An alanine near the end of a helix anchors this site on D,D-heptose 1,7-bisphosphate phosphatase from Mycobacterium. Neighboring alanines make the surface around it low and mostly nonpolar, with arginines and the end of the chain along its rim. The binder is a nanobody of 114 residues, numbered sequentially along the chain rather than by an antibody scheme. Every structure and every effect on binding described here is computed, not measured.

Target sequence: MDLRNVRTVFLDRDGTINVKAAEGEYIRSPEELVLLPGAATAIAALNAAGLRTVLVTNQRWLSEPSSDSTYFVAIQDRLSQLLAAQGAHLDAAYHCPHAANSCDCRKPLGGMLIRAAVEHGFDVAESVMIGDSDADVQAGRAAGAMTVLLRAGGADNADFVVADLAAAVRLILA

Starting nanobody: DVQLQESGGGLVQAGGSLRLSCAASGSWSDFNRMGWWRQAPGKEREFVARISRSGSTRLADSVKGRFTISIDSAENTLALQMNRLKPEDTAVYYCFAYFEGLYWGQGTQVTVSS

Folding the sequences together gives this model.
Amino acid sequence: MDLRNVRTVFLDRDGTINVKAAEGEYIRSPEELVLLPGAATAIAALNAAGLRTVLVTNQRWLSEPSSDSTYFVAIQDRLSQLLAAQGAHLDAAYHCPHAANSCDCRKPLGGMLIRAAVEHGFDVAESVMIGDSDADVQAGRAAGAMTVLLRAGGADNADFVVADLAAAVRLILA
Amino acid sequence: DVQLQESGGGLVQAGGSLRLSCAASGSWSDFNRMGWWRQAPGKEREFVARISRSGSTRLADSVKGRFTISIDSAENTLALQMNRLKPEDTAVYYCFAYFEGLYWGQGTQVTVSS
Repeated sequence: MDLRNVRTVFLDRDGTINVKAAEGEYIRSPEELVLLPGAATAIAALNAAGLRTVLVTNQRWLSEPSSDSTYFVAIQDRLSQLLAAQGAHLDAAYHCPHAANSCDCRKPLGGMLIRAAVEHGFDVAESVMIGDSDADVQAGRAAGAMTVLLRAGGADNADFVVADLAAAVRLILA
Repeated sequence: DVQLQESGGGLVQAGGSLRLSCAASGSWSDFNRMGWWRQAPGKEREFVARISRSGSTRLADSVKGRFTISIDSAENTLALQMNRLKPEDTAVYYCFAYFEGLYWGQGTQVTVSS
């Protein structure tokens, strides 16, 4: 599939839109959510061009007995506010709250992407998955989307490798 | 930097036509994607039409068959031809352009009376 024909852009959250937590940690409160430079304006460009934007994020911390889902709701509200302040929005959002090996939606599985395509009536083959990890690339492949990995250098199995979300969006909207 | 200015808005009776134009401070041939959004009072902005540098177009379902988007290279203008206008087309229309950055016009009012 050619990126110029993409109609839907799947977006990872942590490390793609916002600064990710330290290894092994999660963003657990709205105060911890800090946008990456250029992320909001990149999403605004996707919005302006009429592409559907769909968030797909693993949030395994929500499977912990001590977790409080009201904090996750607050995080997502904060994300929407930060994006809206720069004229951007996400059209839909999906998250996987499950423990390892207990679902079909946790990336690197493609379940969230497939569910979004079914629920919104679009062809996943006309989509691209953008993320900063191998799990994002594999989720996109499993669902049949094209893949863009946000990484500074190195070999991988993504269809495209670029430095950040702004670069990915420049590629998609070229 | 890049400045966009809409023109051609106004009052028209239902069933009528209007042609919106968007002037850019630079050449439209320099942009990758350009198009139009609209916002009715009390509603969120909605996509209307987009044209790519290659000439590929996409229109919202609500305006397909009635609206046409084009670039006039001789006049260096982005245009939206709006035919068979309906009261629900009443909105402020904004042009946009994308090349490495996203630029918006200030908007032009279109009012369709029944």

That central alanine is the target's Ala48. At the start it is surrounded by the binder's framework residues Trp37 and Trp104 and by Phe96 and Leu102 of CDR3. Each design is made from the working design, the best so far, and compared with it.

The first design, Y98F in CDR3, comes out far behind in the prediction. The binder's Tyr98 lies against the target's Ala45 and Leu173, and with phenylalanine there the model cannot place the nanobody reliably. Only a hydroxyl is removed, and it has no evident hydrogen bond to the target, so the contacts do not explain the drop.

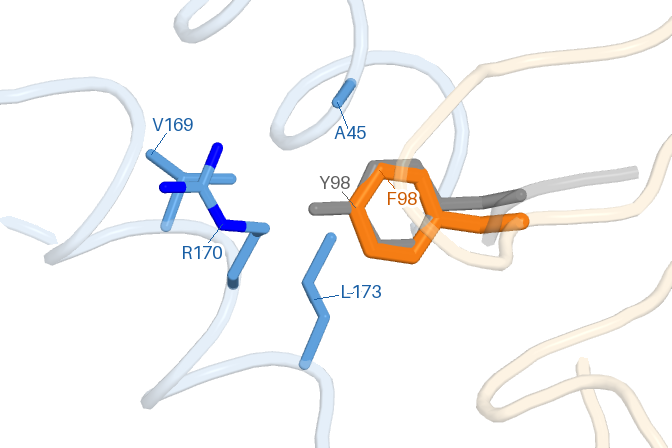
Y98F beside the target's Ala45, Val169, Arg170 and Leu173, with the old side chain in gray, the new one in orange and target residues in blue. Dashes in these pictures mark polar contacts in a single prediction; some don't hold up in repeat predictions, and the text doesn't count them.

N32Y, in CDR1, is expected to hurt badly. Asn32 of the binder rests on the target's last residue, Ala174, whereas the tyrosine version has no dependable placement. A large ring may be hard to accommodate against the end of the chain.

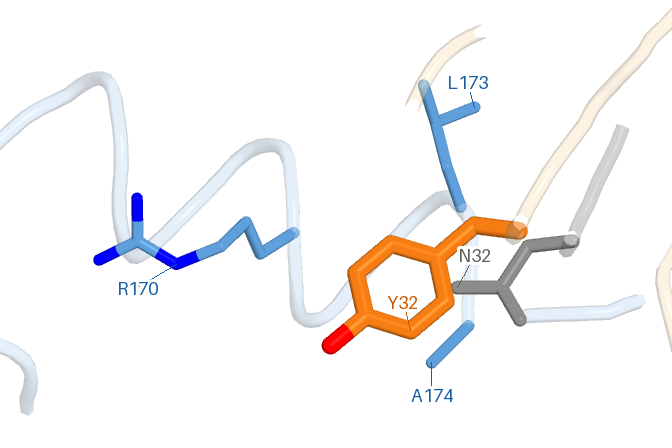
N32Y with the target's Arg170, Leu173 and Ala174.

With R50F in CDR2, predicted affinity falls steeply. The binder's Arg50 lies along the target's Ala49, and the mutation leaves the whole docking uncertain. Phenylalanine might seem a natural partner for an alanine, but it has neither the flexibility nor the polar tip of arginine.

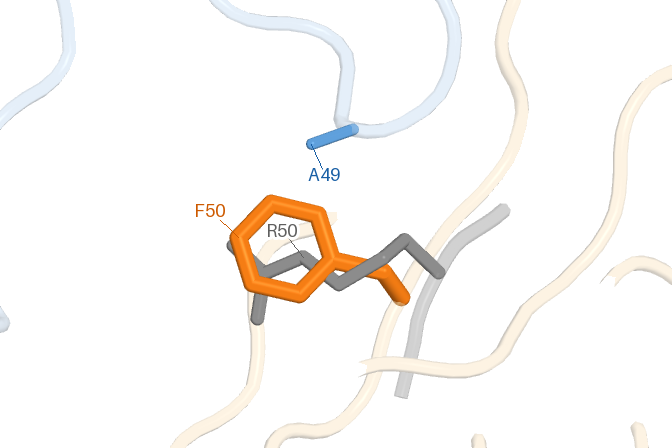
R50F next to the target's Ala49.

Y98E comes out ahead in the prediction and gives a new working design. The nanobody shifts, and Glu98 lies against the target's Ala45 and Ala48, where tyrosine touched Ala45 and Leu173. The binder's Arg33 gives up its hydrogen bond to the backbone of Ile172 and gains contact with Ala48 and Ala49. Trp37 moves its hydrogen bond from the backbone of Ala48 to that of Asn47, and Asn32 leaves Ala174. Glutamate finds no charged partner, so the benefit may come from the new seating more than from the acid itself.

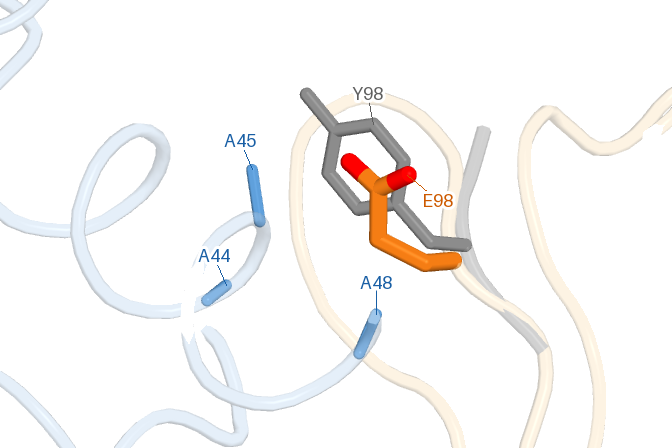
Y98E with the target's Ala44, Ala45 and Ala48, the old binder overlaid on the new pose.

S56F, in CDR2, makes the nanobody much less likely to bind, by the model. Ser56 has no persistent contact with the target in this arrangement, and the phenylalanine version cannot be docked with any certainty. The ring seems to have no partner within reach, though that hardly accounts for so large a loss.

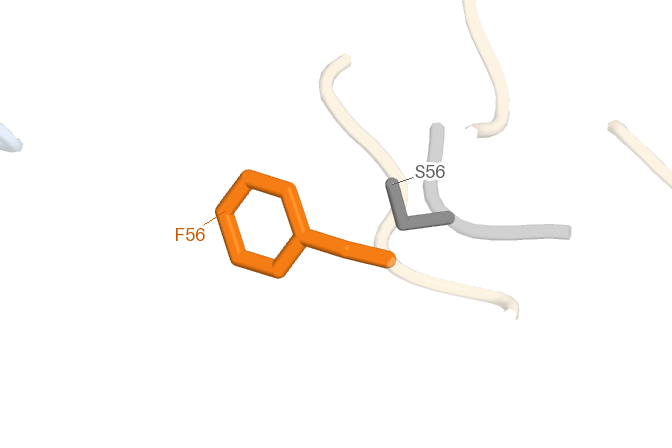
S56F, with no target residue near enough to be drawn.

The next design combines R33E in CDR1 with R58Y in CDR2, and it lands far behind in the prediction. The binder's Arg33 lies across the target's Ala48, Ala49 and Leu173, while Arg58 sits near the similarly charged Arg7. No trustworthy complex emerges after the change. An acid on that nonpolar patch could be costly, but the effects of the two mutations cannot be separated.

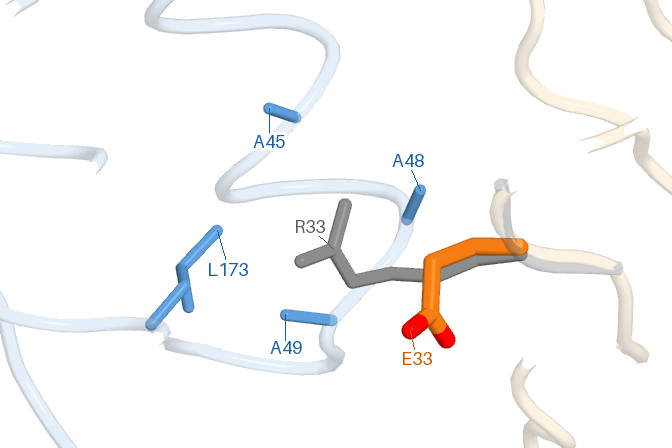
R33E with the target's Ala45, Ala48, Ala49 and Leu173, the variant overlaid on the earlier pose.

Predicted affinity rises with R33V, which joins Glu98 in the working design. Valine only grazes the target's Leu173, giving up arginine's reach to Ala48 and Ala49, and the nanobody shifts again. The binder's Trp37 leaves Asn47 and His89 to settle on Ala48 and hydrogen-bond to its backbone, while framework Phe47 gains Ala49. Removing a long, charged side chain probably lets the framework aromatics sit better on the alanines.

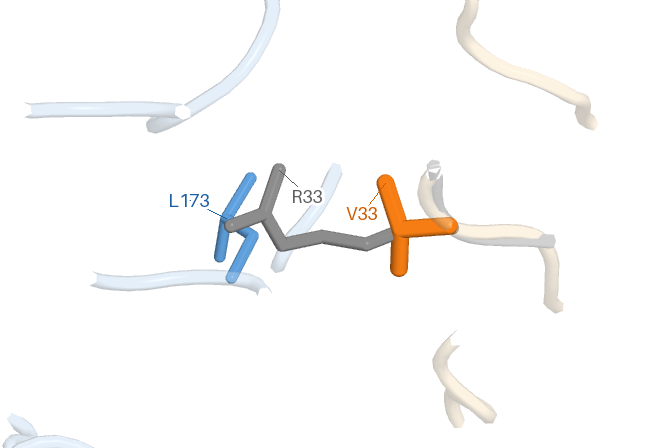
R33V beside the target's Leu173, the old binder overlaid on the new pose.

R50Y is expected to hurt a great deal. By now the binder's Arg50 both touches the target's Ala49 and donates a hydrogen bond to its backbone. With tyrosine, the model settles on no credible complex. Adding a hydroxyl to the ring apparently does not replace what arginine offers.

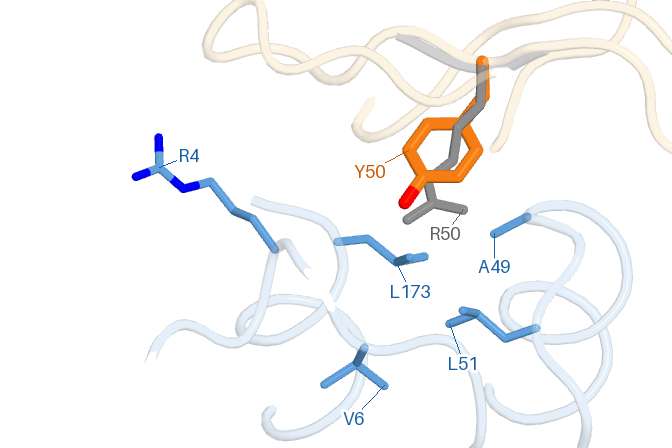
R50Y among the target's Arg4, Val6, Ala49, Leu51 and Leu173, the variant overlaid on the earlier pose.

E98F makes binding more likely, by the model, and phenylalanine replaces glutamate in the working design. Both residues touch the target's Ala45, and elsewhere the binder's Arg58 loses a hydrogen bond to Asn5. A nonpolar ring plausibly suits an alanine better than a carboxylate, which is costly to strip of water. Yet this same Phe98 fared very poorly in the starting nanobody. The only other sequence difference is Val33 in place of Arg33, so the value of the ring appears to depend on that residue and the seating that comes with it.

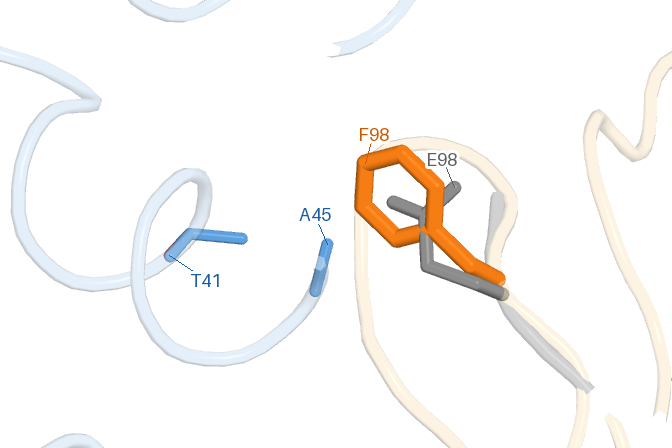
E98F with the target's Thr41 and Ala45.

G101D, in CDR3, leaves predicted affinity about where it was and is not kept. Glycine and aspartate alike just brush the target's Thr41. The position seems too peripheral for the added charge to matter.

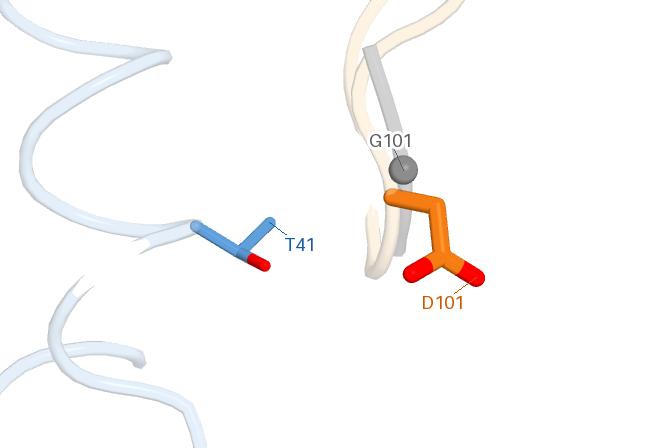
G101D near the target's Thr41.

S56F, tried on the present working design, comes out ahead in the prediction and is carried forward. Ser56 now lies at the fringe of the target's Arg4 and Ala174, and phenylalanine makes firm contact with Arg4. The binder's Arg58 also gains a hydrogen bond to the backbone of Asn5. An aromatic face is a good partner for an arginine side chain. The likely difference from the earlier attempt is that the shifted nanobody brings position 56 within range of one.

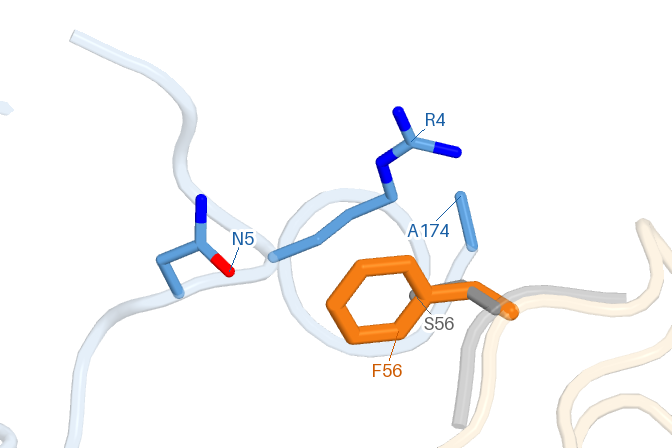
S56F with the target's Arg4, Asn5 and Ala174.

R58A makes no real difference in the prediction, and the working design keeps its arginine. The binder's Arg58 hydrogen-bonds to the backbone of the target's Arg4 and Asn5 and to the Asn5 side chain, but it also sits near the positive Arg7. Alanine loses all of this, and the binder's Trp104 slips off Ala48. Relief from repulsion may offset the lost bonds, or such exposed bonds may be worth little.

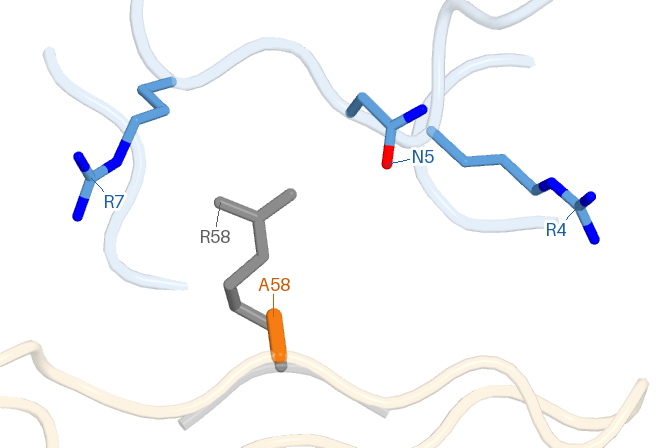
R58A with the target's Arg4, Asn5 and Arg7.

With R50P, the nanobody is far less likely to bind, by the model, which finds no reliable placement for it. Proline cannot reproduce the hydrogen bond from the binder's Arg50 to the backbone of the target's Ala49, and it may distort the strand leading into CDR2. Like the aromatic replacements, it lacks arginine's long, flexible reach.

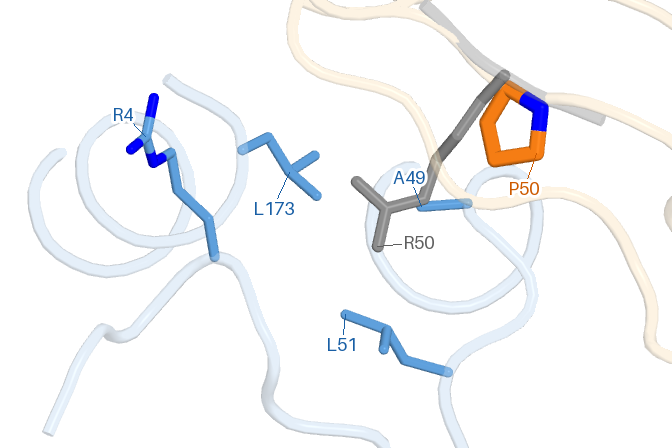
R50P among the target's Arg4, Ala49, Leu51 and Leu173, the variant overlaid on the earlier pose.

Predicted affinity falls with F56V, so Phe56 stays. Valine still touches the target's Arg4, but the binder's Ser52 loses its hydrogen bond to the backbone of Ala174. Arg58 also stops resting against Asn5 and bonding to its backbone. The broad ring may hold CDR2 against this rim in a way that a small nonpolar group cannot.

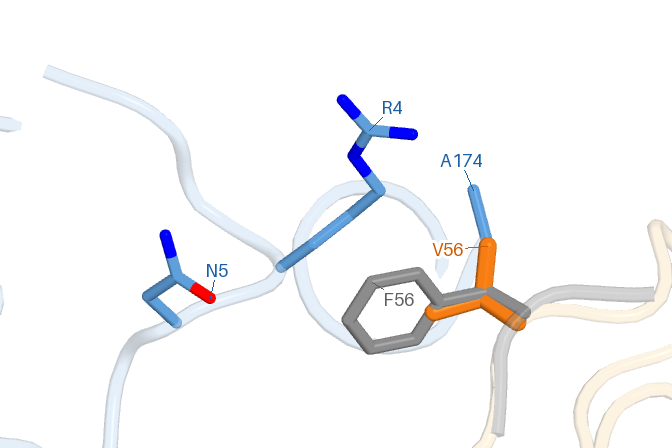
F56V with the target's Arg4, Asn5 and Ala174.

S29D in CDR1 and S52G in CDR2 together are expected to help, and both enter the working design. Position 29 has no lasting target contact before or after. Gly52 gives up serine's hydrogen bond to the backbone of Ala174 and only skims that residue and Leu173. Meanwhile the binder's Asn32 meets the target's Arg170 and hydrogen-bonds to its backbone, and Ser54 gains a hydrogen bond to Arg4. Arg58 no longer rests against Asn5, and the binder's Asp61 loses a salt bridge with Arg7. Glycine may give the loops room to settle, while aspartate could suit the positive rim from a distance, but neither mutation is tested alone.

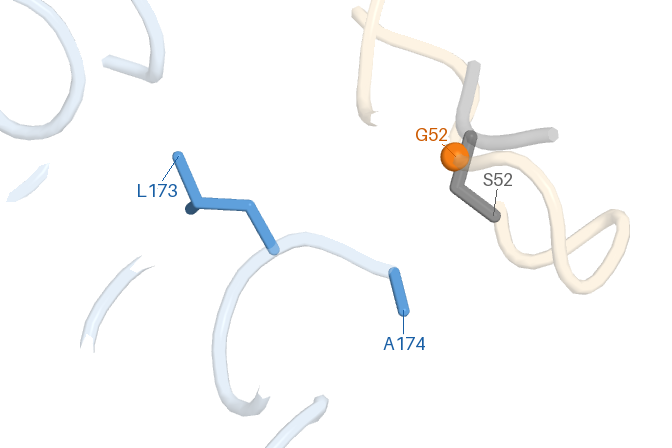
S52G beside the target's Leu173 and Ala174.

This design is the best overall, carrying S29D, R33V, S52G, S56F and Y98F. It comes out far ahead of the starting nanobody in the prediction, and its interface is modelled with confidence.

Final nanobody: DVQLQESGGGLVQAGGSLRLSCAASGSWDDFNVMGWWRQAPGKEREFVARIGRSGFTRLADSVKGRFTISIDSAENTLALQMNRLKPEDTAVYYCFAFFEGLYWGQGTQVTVSS

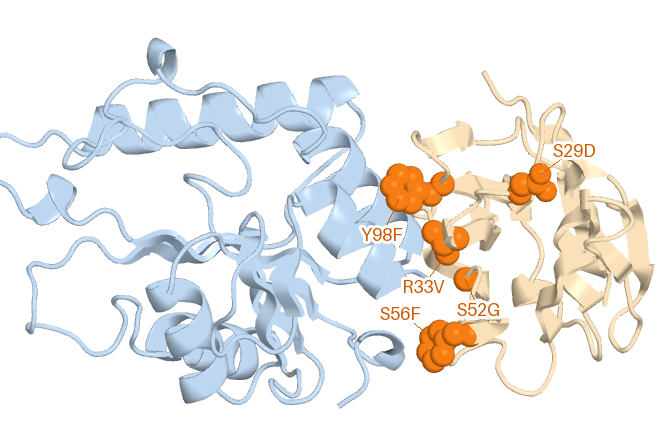
The whole final complex, with the target in pale blue, the binder in pale orange and the side chains that differ from the start as orange spheres.

For this target, the predictions favor a nonpolar, largely aromatic face over the alanine patch. The binder's Trp37, Phe47, Phe96, Leu102 and Trp104 cover the target's Ala44, Ala48, Ala49 and Gly50, although none of them is varied here. A small nonpolar residue at binder position 33 suits Leu173, and with it in place, phenylalanine at 98 fits against Ala45 and Arg170. Since alanine side chains offer no hydrogen bonds, the polar anchors go to the target's backbone: Trp37 to Ala48, Arg50 to Ala49 and Asn32 to Arg170.

At the rim, the predictions favor an aromatic ring at binder position 56 against the target's Arg4, along with Gly52 and Asp29 as a pair. Positions 58 and 101 tolerate the single substitutions tried. The changes to avoid are a ring or proline in place of Arg50, valine in place of Phe56 and, at least in the starting arrangement, tyrosine at 32. The phenylalanines at 56 and 98 are also best not added while Arg33 remains, since each is predicted to help only after that residue becomes valine and the nanobody reseats.